The target is an endonuclease, an enzyme that cuts nucleic acid strands internally, from Alphaproteobacteria. The sequence used here may be a single domain of the protein.

Target: MPIERNPCVYILASEPFGTLYIGVTSDLPKRLWQHREGTVPGFTSRYGVQRLVRYELFGTMELAIAREKQLKRWHREWKINLIQSENPDWHDLAPGLGLPPLAPRTRRNGP

The site is largely helical, with a loop carrying W74 and H75 between the helical stretches. It mixes exposed tryptophans (W74, W78) with charged residues (R67, R73, E77) and polar ones (N81, S85). The binder is an antibody Fv.

Starting design: VH: QVQLQQSRAELARPGASVKMSCKASGYTFKSYPMQWVKQRPGQALEWIGYINPYSGKAKNNQKFKDKATLTADKSSSTAYMQLSSLTSDDSAVYYCARQGNGLDYWGQGTTLTVSS VL: DIVLTQSPAILSVTPGDSVSLSCRASQSVGTNLHWYQQRSHESPRLLITYATILQSGIPSRFSGNGSGTDFTLNINSVETEDFGMYFCQQDYDLLLTFGGGTKLEIK

Modelled complex:
């Protein structure tokens, strides 16, 4: 179980194989709530990039920031392999951290 | 501590095949691409290809497309490279290296000698 | 394919000299350019990532600069353990390439 105050790198996805967002925080549950409410950053809330598909804990913010920079520079194919390696079905991991399930998304392929 | 342990030196005849291994430890093997590199004596490094160990997807340098086959066994944390239809040009040291920021950890190399 | 051209092919120096090794890419690779050292009979080791970032455990006499197509590895006050081969490598695309190398040898 992650500790609320642990440095952490996380990956959000809009859907399996969808748009990815990589972030770093010292308080993952709080940061996930901020993403859902559109307070930081608004992009993830606007485009539905809210499913927590991976997170990694670190002993220091310096190590977490270094990992975040590494993943941001990785090719998409390598990031997808990383996600699938521990989460092959792209489950939302946020409920395991005490957040409620995401609200159903409005489908974008309508009019 | 990240370590890549490669299989022992190989001696082979022309036309044969060899399969060499790269056993990873000290990190989550299936989460990082594994790169393979060839170096003939006194020459530059030559990229062979990589494998994504969880998905099993590989991408090869076109030069090695029909020469090298890359696979991985997640359960043993081991990457493999098979070289086929060997010729004297395949005599080289072969390295595995982990893809991080650049190739951050390298195996010790496997020497292949192809002679008649 | 992205071709990396290293120069000079051979650089002969005396310990204590400061040197610069060049790597030129045939097209822009942004900062996706890495430098490796290979001593005789050893595996390569990563020195510099992303053109400028010193790898942990590498002495501060090594530094890198450049972006796009022109990159430089600098060694301030060469030490005897620095002699060997130096390679640049790009991972701007999924088809990685290496430079031909520069041999740093004692004069």

Binder residues are marked VH or VL and numbered sequentially along each chain, without an antibody numbering scheme. Unmarked residues belong to the target. Each design is built on and compared with the parent sequence, the best one so far. All structures and binding changes come from a computational model, and none has been measured.

Is binding to the target preserved, improved, or reduced following VL T31D?

Prediction: Improved. VL T31, in CDR-L1, has no stable contact with the target, whereas aspartate forms a salt bridge with R73. The gain probably comes from giving that positive side chain a negative partner at a previously idle position. This design becomes the parent sequence.

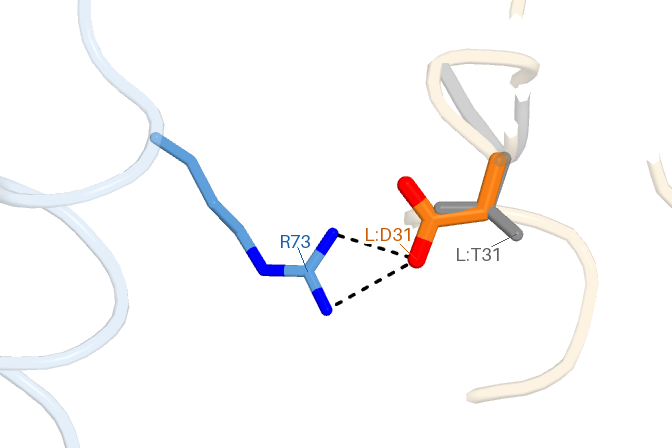
VL T31D beside R73, with the old side chain in gray, the new one in orange and the target in blue. Here and below, any dashes link polar atoms that lie close in one sampled model; the description keeps to bonds found in a majority of the models.

Is binding lower or higher after VH Y50K + VH S55F + VH G100P + VL Y50H?

Prediction: Much lower. The model cannot place this variant reliably, so only the old contacts can guide us. VH Y50 hydrogen-bonds to E77 and lies against W78, VL Y50 rests on R73, and the backbones of VH S55 and VH G100 bond to N81 and W74, respectively. Proline restricts the backbone and lacks an amide hydrogen, so it could upset CDR-H3, but any of these substitutions may contribute.

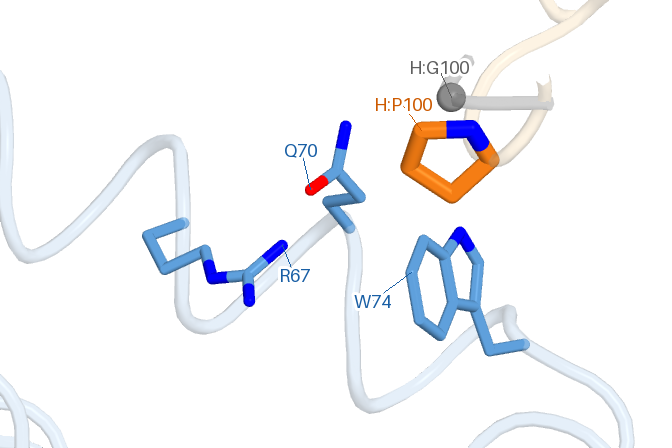
VH G100P near R67, Q70 and W74, with the variant overlaid on the parent's pose.

Does the VL I53T design outperform the parent sequence at binding?

Prediction: No, they perform alike. Neither isoleucine nor the more polar threonine keeps a contact with the target from this CDR-L2 position, which likely explains the indifference. The parent sequence stays.

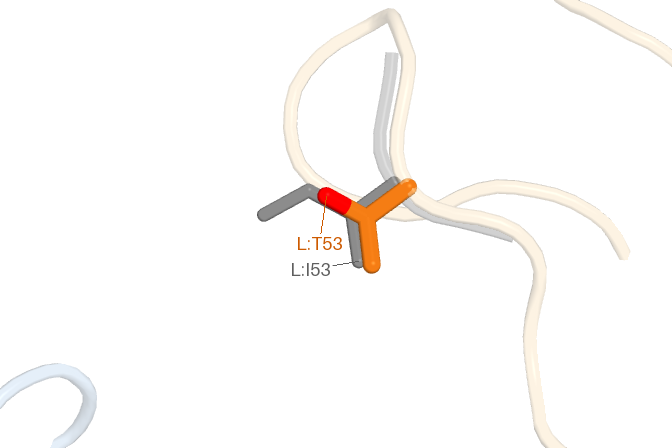
VL I53T, with no target residue close enough to draw.

Is VH T28R better, worse, or the same as the parent sequence for binding the target?

Prediction: About the same. In CDR-H1, VH T28 only grazes E86, while the longer arginine makes a salt bridge with it. Meanwhile, VH K30 loses its packing against S85. The gain and loss may cancel, or an exposed salt bridge may be worth little here. The substitution is not kept.

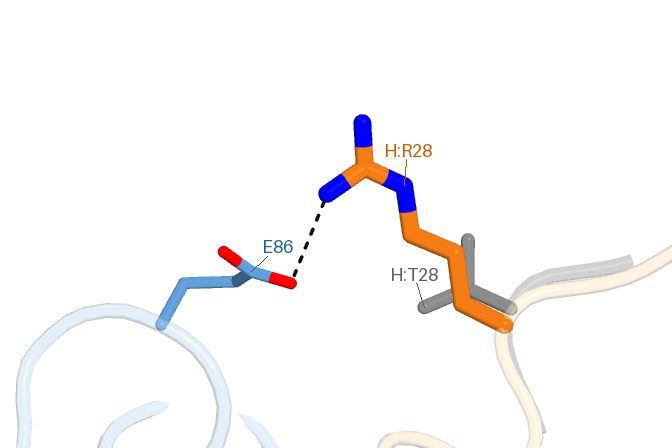
VH T28R beside E86.

Does VL Y50V preserve, improve, or reduce binding?

Prediction: Binding is preserved. Tyrosine and valine both sit against R73 from CDR-L2, suggesting that a small nonpolar surface serves as well as an aromatic ring. With nothing gained, the tyrosine stays.

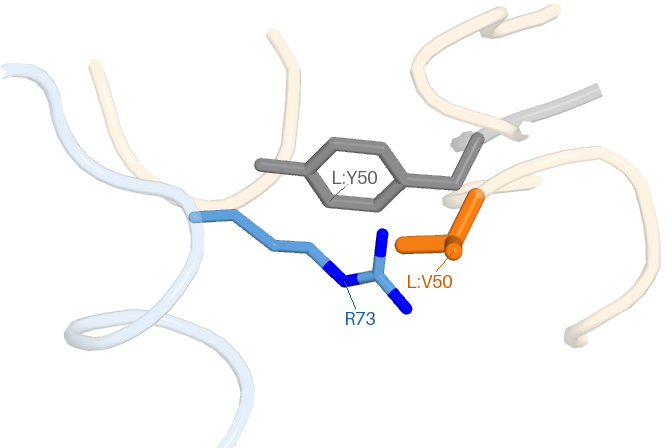
VL Y50V next to R73.

Is binding lower or higher after VH Y32R + VH Q99N + VL Y50P + VL D91S?

Prediction: Far lower, with no trustworthy bound structure. In the parent sequence, VH Y32 hydrogen-bonds to R67 and leans on W74, VH Q99 lies against W78, VL Y50 meets R73, and the VL D91 backbone bonds to H75. Arginine at VH 32 would bring positive charge toward R67, and the shorter asparagine might fall short of W78. Both are plausible causes, though neither is tested alone.

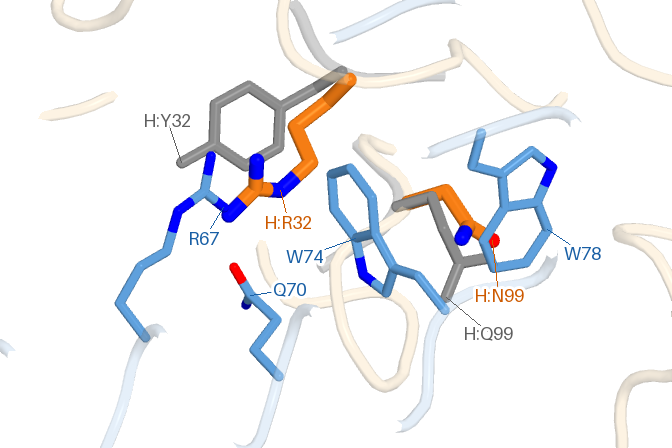
VH Y32R + VH Q99N overlaid on the parent's pose, near R67, Q70, W74 and W78.

Does VH P33R + VH Y50D + VH G100Y + VL Y92N outperform the parent sequence?

Prediction: No, it underperforms badly, and its position on the target is uncertain. The parent's VH P33 nestles against W74 and W78, with VH Y50 also covering W78. The backbones of VH G100 and VL Y92 bond to W74 and H75, respectively. Adding charge and bulk around the tryptophans probably spoils a close fit, and aspartate at VH 50 could repel E77.

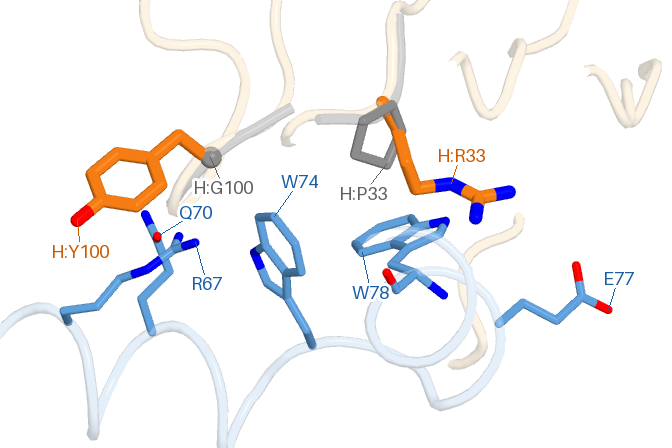
VH P33R + VH G100Y overlaid on the parent's pose, among R67, Q70, W74, E77 and W78.

For binding the target, is VH N52L better, worse, or the same?

Prediction: Better. The asparagine in CDR-H2 packs against N81 without a hydrogen bond to the target. Leucine keeps that packing and extends it to E77, while VH Y50 gains a hydrogen bond to W78. A nonpolar side chain seems to fill this space more snugly and avoids covering an unpaired amide. This is the new parent sequence.

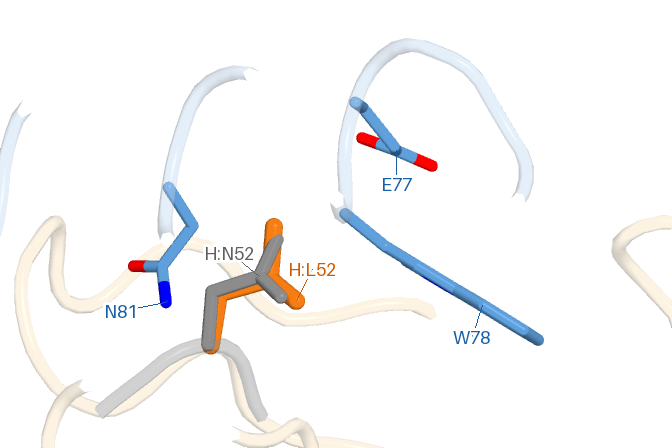
VH N52L with E77, W78 and N81.

Is binding preserved, improved, or reduced following VH Y50N + VH L52I + VL Y92P + VL L94F?

Prediction: Sharply reduced. Isoleucine at VH 52 still meets E77 and N81, but asparagine at VH 50 loses the tyrosine's hydrogen bonds to E77 and W78 and its packing against W78. In CDR-L3, VL P92 gives up the backbone bond to H75, and VL F94 only brushes H75 where leucine lay against H75, E77 and W78. These combined losses likely explain the drop.

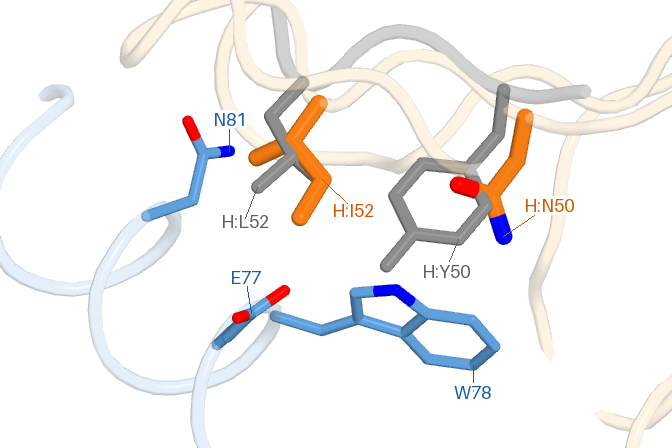
VH L52I + VH Y50N near E77, W78 and N81.

Is binding lower or higher after VH Y54L?

Prediction: Much lower. Leucine still lies against Q84 and S85, as the tyrosine did, but the backbone hydrogen bonds from VH 54 and VH S55 to N81 both disappear. The aromatic ring may hold the tip of CDR-H2 in the position those bonds need.

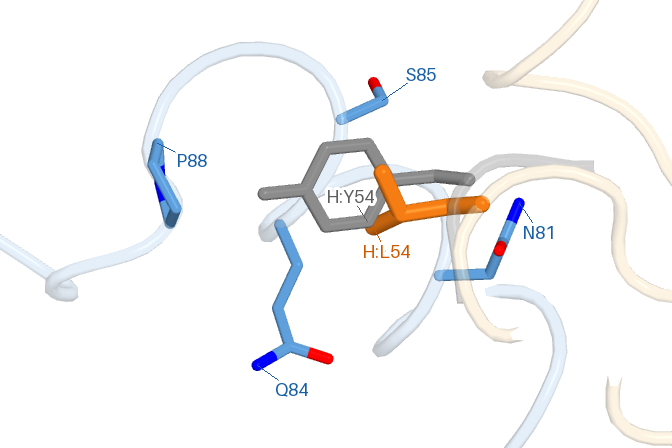
VH Y54L with N81, Q84, S85 and P88.

Does VH S31T + VH Y54W + VL Y50F + VL Y92W outperform the parent sequence?

Prediction: No, it underperforms. Tryptophan at VH 54 retains the backbone bond to N81 and adds P88 to its packing on Q84 and S85, while VL F50 still meets R73. However, VH T31 trades serine's hydrogen bond to S85 for packing against L82, and VL W92 loses the backbone bond to H75. The missing bonds may outweigh the added packing, though the individual effects cannot be separated.

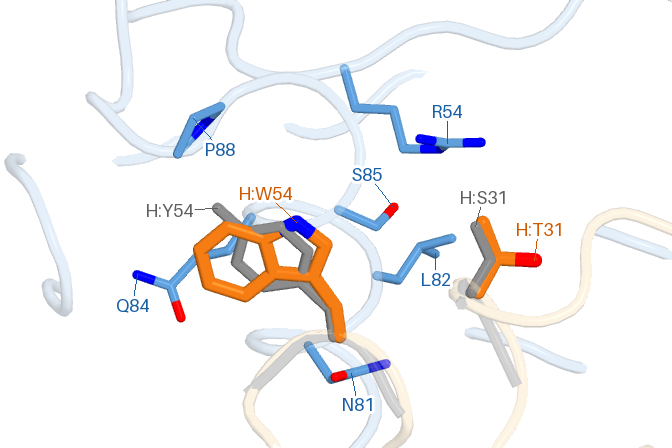
VH Y54W + VH S31T with R54, N81, L82, Q84, S85 and P88.

Is VL L94Y better, worse, or the same as the parent sequence at binding?

Prediction: The same, roughly. Tyrosine keeps leucine's packing with H75 and E77 and hydrogen-bonds to the E77 backbone, but no longer lies against W78. Elsewhere, VH N101 gains a hydrogen bond to Q70. This looks like an even exchange of nonpolar contact for polar contact, and leucine is retained.

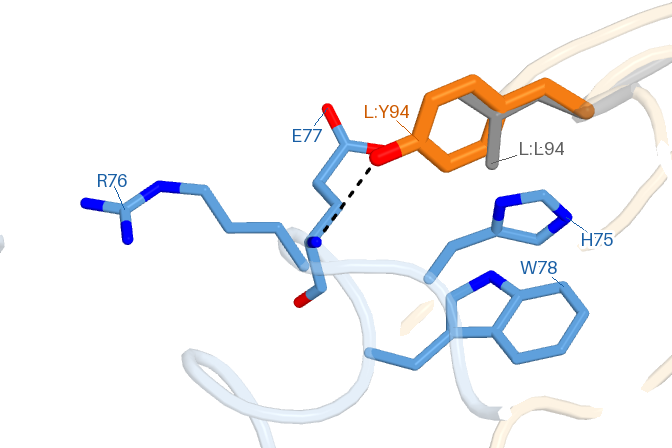
VL L94Y with H75, R76, E77 and W78.

Is binding preserved, improved, or reduced following VH S31D + VH P53A + VH L103M + VL L96Q?

Prediction: Improved. VH D31 keeps serine's hydrogen bond to S85, packs against L82 and forms a salt bridge with R54, although it also sits near the negative E56 and E86. VH K30 gains a salt bridge to E86, which may ease that repulsion.

The other substitutions do little directly. VH 53 skims N81 before and after, VH 103 has no lasting contact either way, and VL Q96 just reaches W78, where leucine made no stable contact. The charge network is a tempting explanation, but no design isolates it. All four substitutions enter the parent sequence.

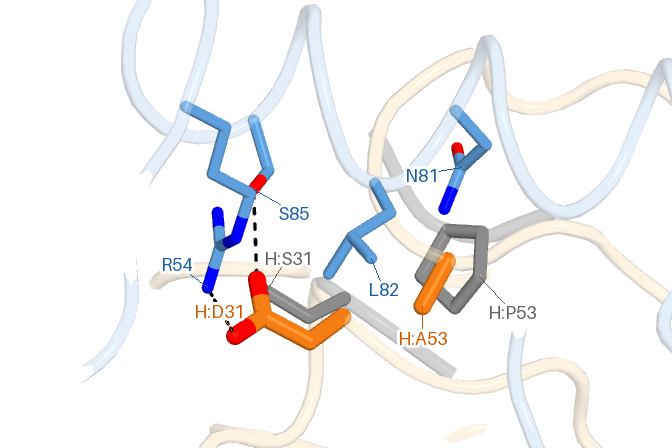
VH S31D + VH P53A with R54, N81, L82 and S85.

Is binding lower or higher after VH P33D?

Prediction: Far lower. Proline's ring fits against W74 and W78, whereas aspartate leaves both and only grazes N81. The damage spreads: VH K30 loses its backbone bond to N81, and VH L52 comes away from E77 and W78. A carboxylate appears poorly suited to this aromatic surface, and proline's rigidity may also help shape CDR-H1.

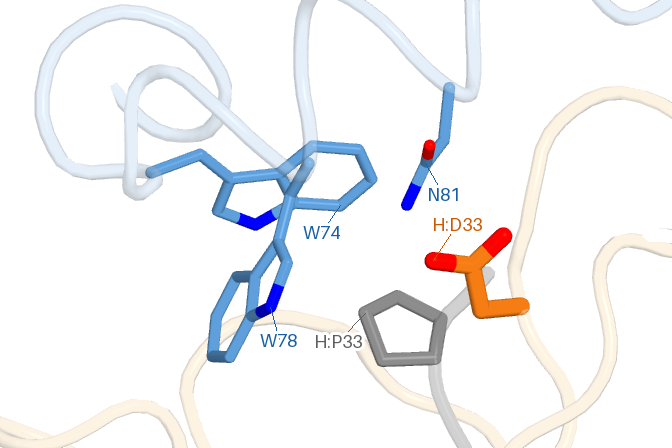
VH P33D with W74, W78 and N81.

Does VL Y92A outperform the parent sequence?

Prediction: No, they perform alike. In the current parent, VL Y92 has only a glancing contact with H75, and alanine has the same. The ring therefore seems to add little, and the parent sequence is unchanged.

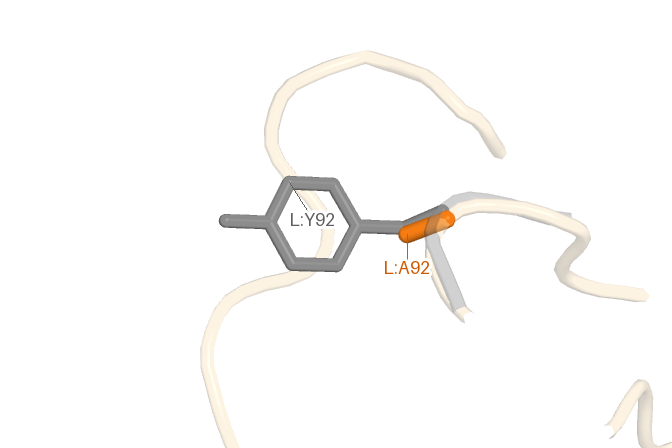
VL Y92A, with no target residue near enough to show.

The best design overall carries VH S31D + VH N52L + VH P53A + VH L103M + VL T31D + VL L96Q. It is predicted to bind far better than the starting design, and its interface is modelled with confidence.

Final design: VH: QVQLQQSRAELARPGASVKMSCKASGYTFKDYPMQWVKQRPGQALEWIGYILAYSGKAKNNQKFKDKATLTADKSSSTAYMQLSSLTSDDSAVYYCARQGNGMDYWGQGTTLTVSS VL: DIVLTQSPAILSVTPGDSVSLSCRASQSVGDNLHWYQQRSHESPRLLITYATILQSGIPSRFSGNGSGTDFTLNINSVETEDFGMYFCQQDYDLLQTFGGGTKLEIK

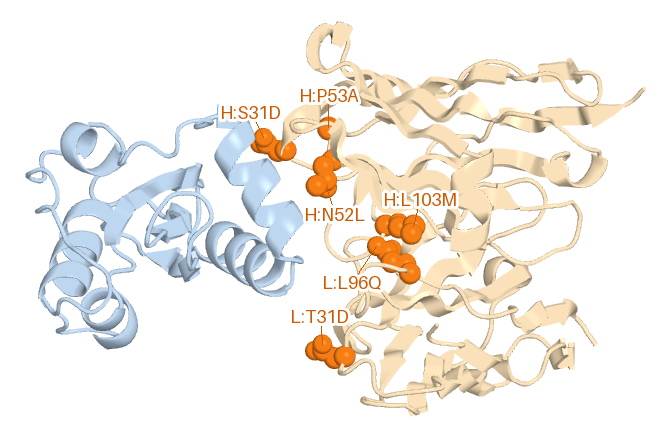
The final complex, with the target in pale blue, the binder in pale orange and side chains that differ from the start as orange spheres.

For this target, the predictions favor close, uncharged packing around W74 and W78. That means proline at VH 33 and leucine at VH 52, supported by the tyrosines at VH 32 and VH 50, which also hydrogen-bond to R67 and E77, respectively. They favor tyrosine at VH 54, with the CDR-H2 backbone bonded to N81, and the best design also keeps backbone bonds from VH G100 to W74 and VL D91 to H75.

Around this core, the model favors aspartate at VL 31 facing R73 and, with less certain credit, at VH 31 facing R54. VH 28 and VL 50, 53, 92 and 94 each tolerate a single substitution without predicted gain. The clearest things to avoid are aspartate at VH 33 and leucine at VH 54. Replacing several core contacts at once also fares poorly, including in every design that removes VH Y50.